# Mutating a minibinder against a Bradyrhizobium excisionase family protein

Target sequence: MKAKACDDLTSILARLDAINRQHRDRLAKLEETNRIQEAINREQRERIAELEGIIASRLGVLPAMVAVNTITPKQAAYELGVTEQRVYQLIKSGKLPSVRVGGRQRVDAQALKTRATCKRSLEA

Starting binder sequence: SPLRRVTTILRIRGREYEVDTELDLDAAEQFRLLHRLAVLAARSLEPGEDFTLRMTVDGETITATSRN

The two are predicted to dock like this:
């Protein structure tokens, strides 16, 4: 093997090693950037949730997370397959959990699912 | 992008409420956020009630209302 060919090979290997180091450094930088961006996105989601909570409070509804899980008595009647009057009777008797939002009745949608599940279990 | 002052005004039941926060929203995100708030307000309405929601970012205002 000629001395020049060995020097050329050594130069090629050194350049490949440098490229590999550069790629590892870029990957590490991208991972760090992603972590920072995820933290920024989380903070923004928290600020949005706070805004939604304040608006929900002024609407007379529960915080945004709970407001997504409440429905009107009319909607609850539709879901249960009963009259709206029957829904109000269930609320008054305490058989259908509800909350008051701005002096108006709102039915907990999760409690609606629980009621349907409990009825089926008793019939089985 | 820097955080921008987002002013949200809710008019309902004869009252007006102002909420200020700092967010980094583009126009599409601003519209989607206002839409979510409008859906929340619409689900909270009793018969005969109306609302107005306004959201202002950098002097640009978008509005959602129960009428129409």

The target was an excisionase family DNA-binding protein from an unclassified Bradyrhizobium, possibly a single domain of it. All structures and outcomes here came from prediction rather than measurement, and real binding may differ.

The 68-residue minibinder started out against a helical stretch of the target running from Gln44 to Leu59. The binder's second strand lay along the target's Gln44, Arg47, Ile48, Leu51, Ile54 and Arg58, while its first helix met Glu52, Ile55, Ala56 and Leu59. Each mutant was made from the best design so far and compared with it.

## Leu33Phe

Leu33, in the binder's first helix, grazed the target's Ile48, Leu51 and Glu52. The phenylalanine mutant was inferior by the score and had no reliable binding pose. A rigid aromatic ring may have been too bulky for the space beside the target helix.

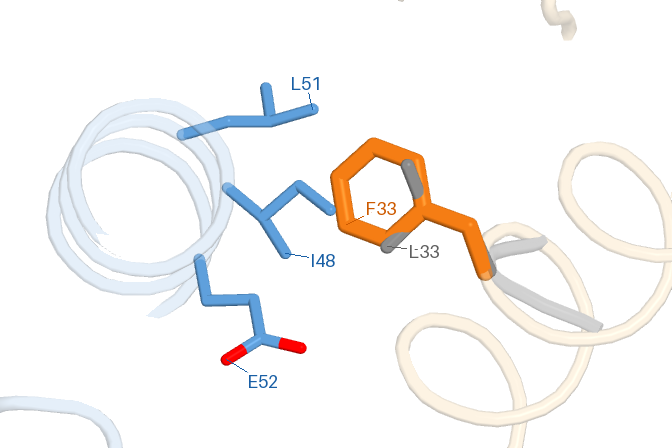
Leu33Phe beside the target's Ile48, Leu51 and Glu52, with the old side chain gray, the new one orange and target residues blue, as in all the close-ups. Only one of the repeated predictions is pictured each time, with dashes for its possible hydrogen bonds; some don't hold up in repeat predictions, and the text doesn't count them.

## Glu49Ala

The binder's Glu49 sat in a loop and made no consistent contact with the target. Alanine there was predicted to be strongly deleterious, and the complex could not be modelled with confidence. The contacts did not explain this result.

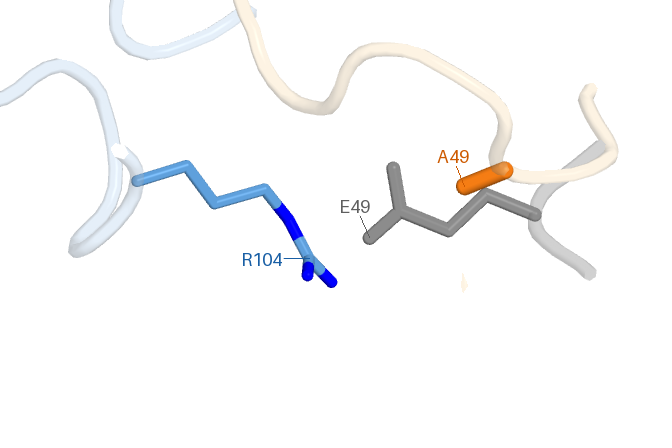
Glu49Ala, shown with the target's Arg104.

## Arg36Leu

Arg36, in the binder's first helix, formed a salt bridge with the target's Glu52. The calculation heavily disfavored leucine, which left the binder's placement uncertain. Leucine cannot pair with a carboxylate, so the loss of the charged partner for Glu52 was the likely cause.

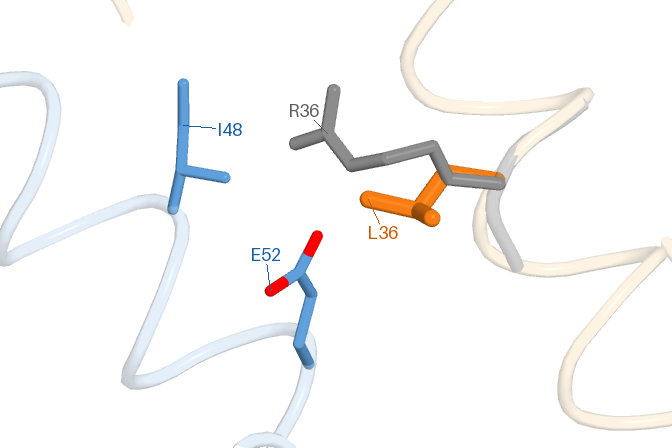
Arg36Leu near the target's Ile48 and Glu52.

## Leu37Lys

The next residue in that binder helix, Leu37, rested against the target's Glu52 and Ile55. The lysine mutant was far inferior by the score, with no dependable pose. Although lysine might in principle pair with Glu52, it probably brought a charge into a spot that needed nonpolar packing.

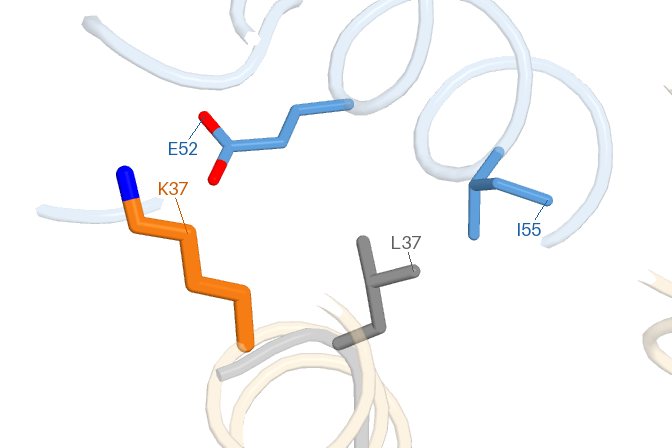
Leu37Lys with the target's Glu52 and Ile55.

## Arg13Asp + Glu49Asp

Both mutations fell in binder loops. Arg13 hydrogen-bonded to the backbone of the target's Leu59, while Glu49 had no lasting target contact. The pair was predicted to be deleterious, and no trustworthy pose emerged. Aspartate could not donate arginine's hydrogen bond, but position 49 had already proved sensitive, so either mutation could have been responsible.

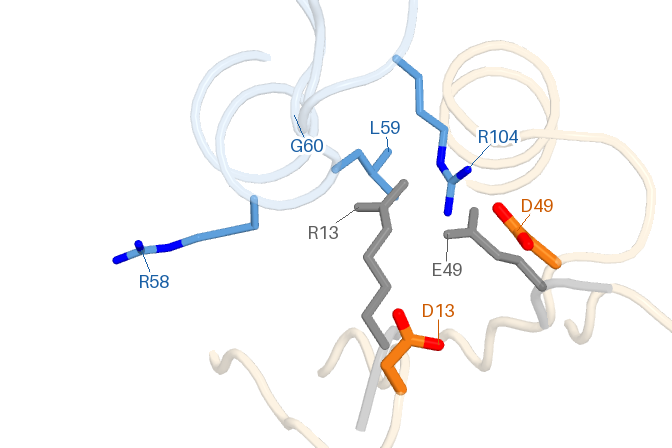
Arg13Asp + Glu49Asp with the target's Arg58, Leu59, Gly60 and Arg104.

## Glu46Asp

Glu46, another binder loop residue, had no regular partner on the target. Shortening it to aspartate was predicted to be about neutral, and the mutation was not kept. Aspartate also stayed clear of the target, as might be expected when charge is conserved away from the interface.

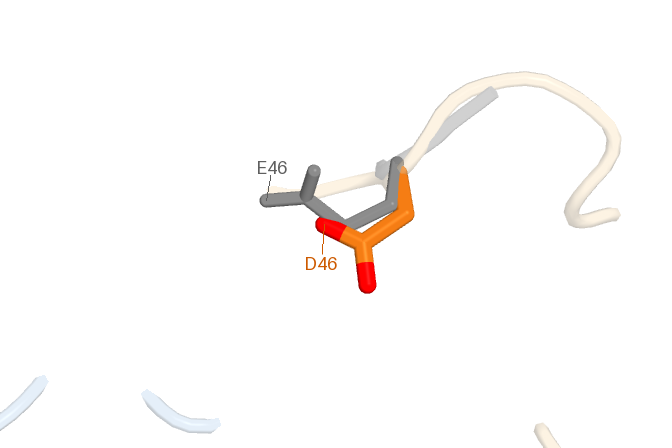
Glu46Asp, with no target residue near enough to be drawn.

## Leu40Ile

Leu40, in the binder's first helix, lay against the target's Ala56 and Leu59. Isoleucine was favored by the calculation, and this mutant became the best design so far.

Ile40 itself only brushed the target's Leu59 and Val61, but the pose shifted. The binder's Phe31 now reached the target's Val101 and Arg104, and its Leu34 also met Val101. The benefit probably came from this new footing on the target's strands, more than from isoleucine's own contacts.

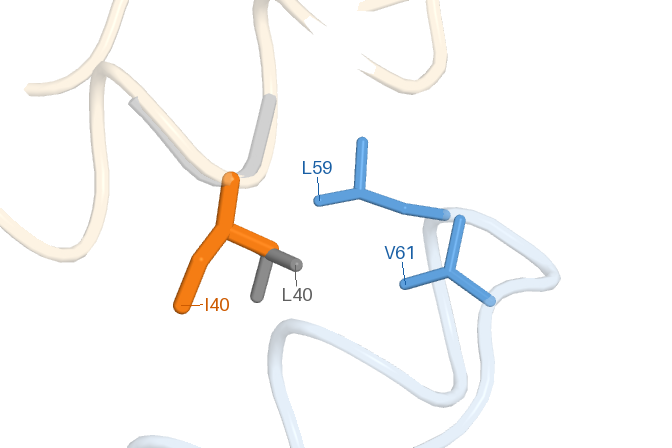
Leu40Ile beside the target's Leu59 and Val61.

## Val19Ala

Val19, on the binder's second strand, sat against the target's Leu51 and Ile54. Trimming it to alanine was predicted to be highly deleterious, and the model no longer placed the binder with confidence. A lone methyl group was presumably too small to cover this hydrophobic patch.

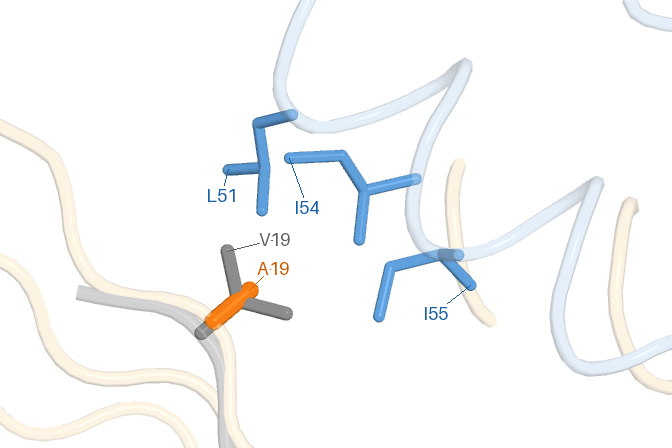
Val19Ala with the target's Leu51, Ile54 and Ile55.

## Val39Thr

In the shifted pose, Val39 of the binder's first helix touched Val68 in a target loop. Threonine was far inferior by the score and gave no convincing pose. The two side chains are nearly the same shape, which suggested that the trouble lay in putting a hydroxyl against a nonpolar surface.

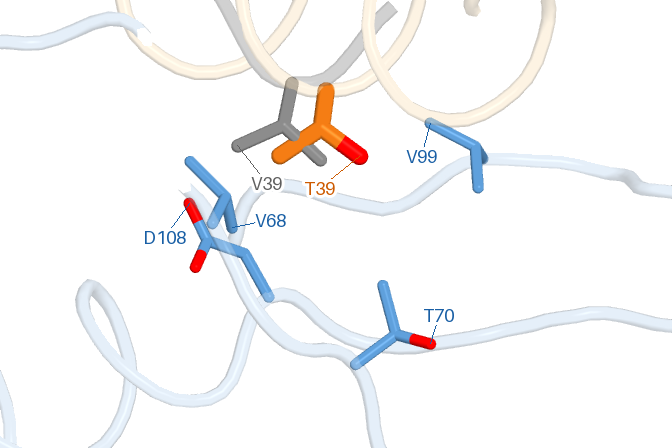
Val39Thr near the target's Val68, Thr70, Val99 and Asp108.

## Ala64Phe

Ala64, on the binder's fourth strand, was in contact with the target's Val101. The calculation strongly disfavored phenylalanine, and the arrangement of the two chains became uncertain. The binder and target strands approached closely here, probably leaving no room for a ring.

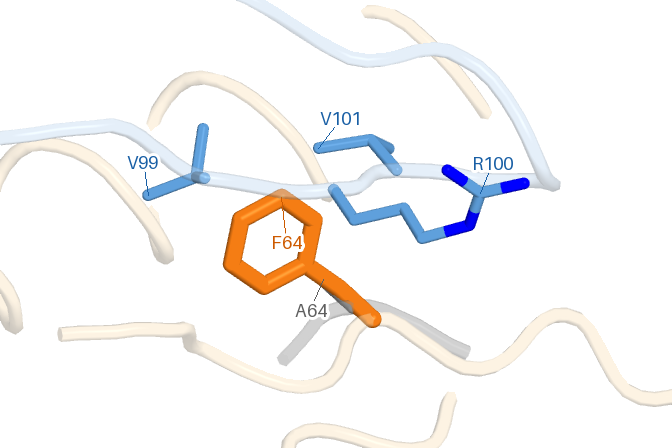
Ala64Phe alongside the target's Val99, Arg100 and Val101.

## Tyr17Asp

Tyr17, on the binder's second strand, leaned on the target's Arg58. The aspartate mutant was roughly level by the score, so tyrosine stayed. Asp17 still touched Arg58, though without a salt bridge. The aromatic ring seemed dispensable, and an opposite charge brought no clear gain.

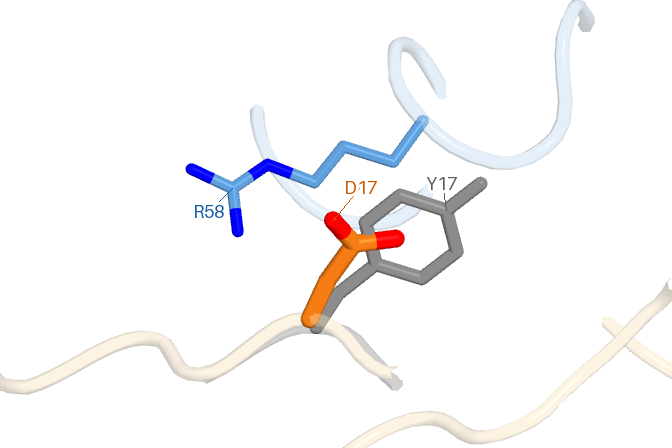
Tyr17Asp next to the target's Arg58.

## Leu34Ala + His35Gln

These neighbors in the binder's first helix both touched the target's Val101, and His35 also lay against Thr70 and hydrogen-bonded to it. Together the mutations were predicted to be beneficial, and both were carried forward.

Ala34 kept only a faint contact with Val101. Gln35 preserved histidine's contacts and added a hydrogen bond to the target's Arg106. Its flexible amide, able both to donate and to accept, may have suited the two polar partners, but neither mutation was tested alone, so the credit could not be divided.

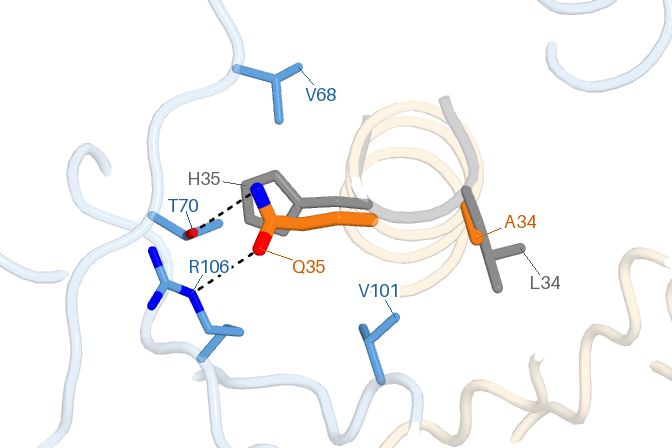
Leu34Ala + His35Gln with the target's Val68, Thr70, Val101 and Arg106.

## Leu37Glu

The binder's Leu37 now nestled against the target's Leu51, Glu52 and Ile55. Glutamate was sharply disfavored by the calculation, and no reliable pose was found. Repulsion from Glu52 may have contributed, but since lysine had also fared badly, burying either charge among hydrophobic residues was the more general explanation.

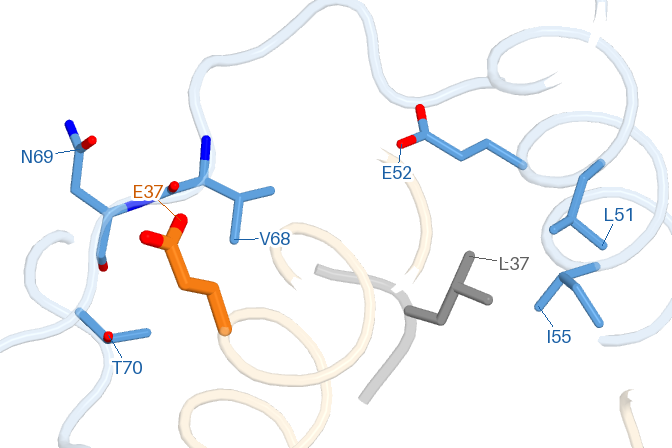
Leu37Glu, with target residues including Leu51, Glu52 and Ile55.

## Arg43Ala

Arg43, in the binder's first helix, made a salt bridge with the target's Asp108. Alanine proved inferior by the score.

Ala43 only skimmed the target's Val66. The binder's Ile40 picked up the target's Glu52 and Ala56, while its Leu37 lost Ile55 and its Ala41 lost Leu59. Removing the charge pair plausibly cost something, although the rearranged packing may also have mattered.

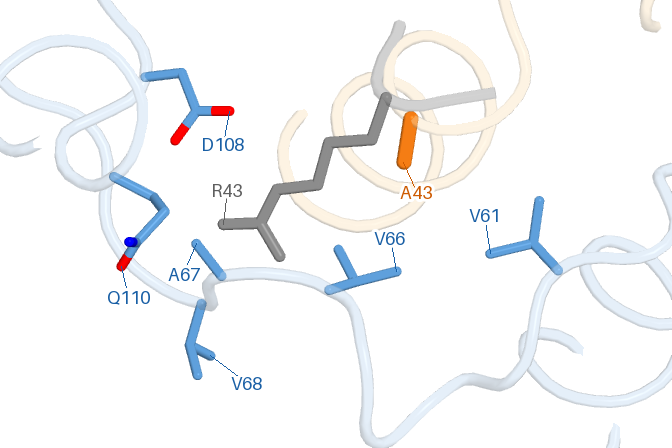
Arg43Ala near the target's Val66, Val68 and Asp108.

## Val39Phe

The binder's Val39 touched only the target's Val68. The phenylalanine mutant was superior by the score and took over as the best design so far.

The ring spread across the target's Val68, Thr70, Ser98, Val99 and Asp108. The binder's Gln35 gained packing against Arg106, and its Ile40 against Glu52 and Ala56. In exchange, the binder's Leu37 left Ile55, its Ala41 left Leu59, and its Arg43 lost the salt bridge to Asp108. Covering this broad surface apparently outweighed those losses. Taken with the threonine result, this suggested that position 39 suited a large nonpolar side chain.

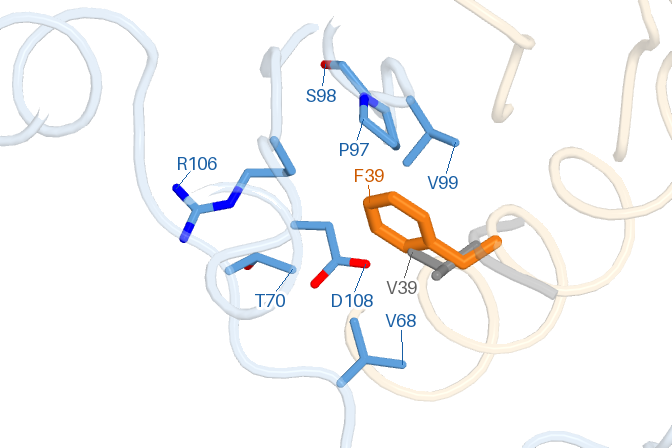
Val39Phe among the target's Val68, Thr70, Ser98, Val99 and Asp108.

## Leu23Phe

Leu23, on the binder's second strand, fitted against the target's Gln44, Arg47 and Ile48. Phenylalanine here was predicted to be strongly deleterious.

The ring kept Arg47 and Ile48 but traded Gln44 for Leu51. Elsewhere, the binder's Thr21 met the target's Leu51, its Phe39 met Arg106, and its Arg43 paired with Asp108 again, while its Asn68 came away from Tyr88. The larger side chain may have seated the strand less well, but the contacts did not account for so large a decline.

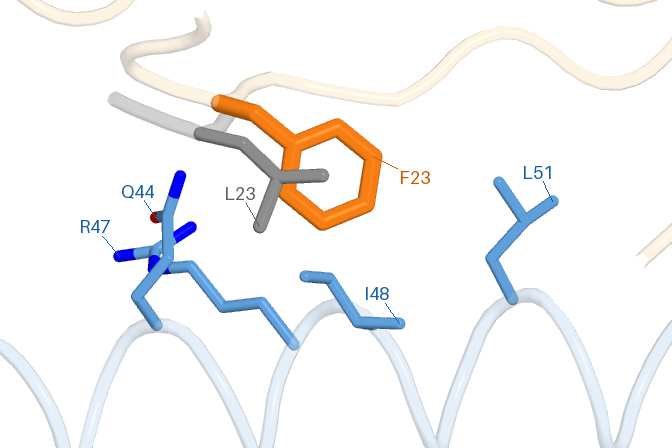
Leu23Phe with the target's Gln44, Arg47, Ile48 and Leu51.

## Glu22Asn + Leu37Glu

Glu22, on the binder's second strand, held the target's Arg47 through a backbone hydrogen bond and a salt bridge, and the binder's Leu37 touched Leu51 and Glu52. The double mutant was far inferior by the score and lacked a credible pose. Asparagine could not form the salt bridge, but Leu37Glu alone had been similarly damaging in an earlier design, so the effect of Glu22Asn remained unknown.

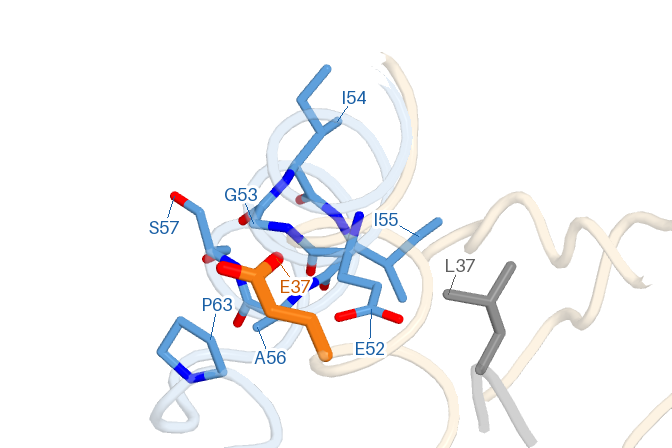
The Leu37Glu mutation of this pair, with target residues including Glu52, Ile54, Ile55 and Ala56.

## Leu37Ile

The binder's Leu37 was still seated on the target's Leu51 and Glu52. Its isomer isoleucine was disfavored by the calculation, though less severely than the charged replacements.

Ile37 touched Leu51 and Ile55 but no longer Glu52. The binder's Phe39 gained the target's Arg106 and its Arg43 regained Asp108, while its Asn68 lost Tyr88. Staying hydrophobic probably preserved the pose, but branching next to the backbone seemed to fit less well than leucine's shape.

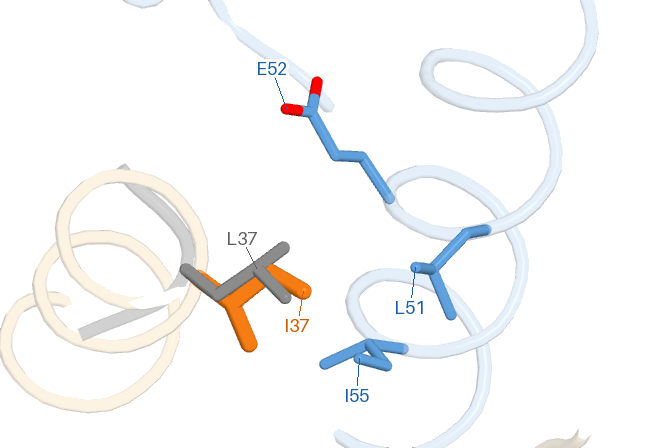
Leu37Ile beside the target's Leu51, Glu52 and Ile55.

## The resulting design and what the predictions favored

The best design overall carried Leu34Ala + His35Gln + Val39Phe + Leu40Ile. It was far superior to the start by the score, and its interface was predicted with confidence.

Final binder sequence: SPLRRVTTILRIRGREYEVDTELDLDAAEQFRLAQRLAFIAARSLEPGEDFTLRMTVDGETITATSRN

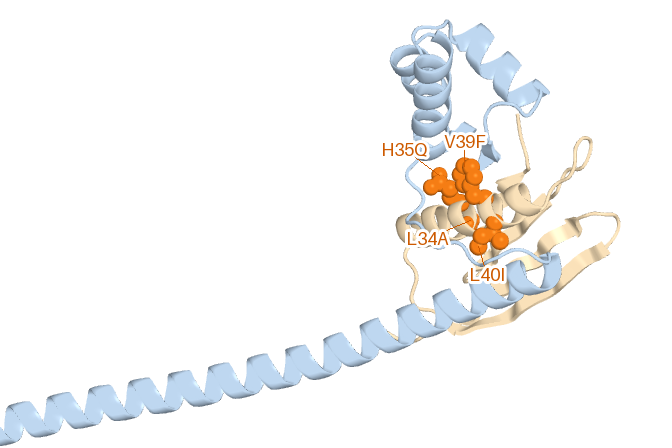
The whole final complex, with the target pale blue, the binder pale orange and the side chains that differ from the start as orange spheres.

The predictions favored a binder that engaged both the target's helix and its strands. On the helix, they favored medium-sized aliphatic side chains: the binder's Val19 on Leu51 and Ile54, its Leu23 on Gln44, Arg47 and Ile48, and its Leu37 on Leu51 and Glu52. The binder's Arg36 supplied a positive partner for Glu52, and its Glu22 paired with Arg47. Isoleucine was preferred to leucine at binder position 40, apparently for the pose it allowed.

On the strands and nearby loop, the calculation favored an aromatic ring at binder position 39, covering the target's Val68 and Val99. The favored design also set Phe31 against the target's Val101 and placed Gln35, introduced together with Ala34, to hydrogen-bond with Thr70. A small residue at binder position 64 faced Val101, flanked by backbone hydrogen bonds from the binder's Thr63 to Gly102 and from its Thr65 to Arg100.

The changes to avoid in the binder, by these predictions, were a charge at 37, threonine at 39, leucine at 36, phenylalanine at 23, 33 or 64, and alanine at 19, 43 or 49. Positions 17 and 46 each tolerated aspartate without a predicted gain.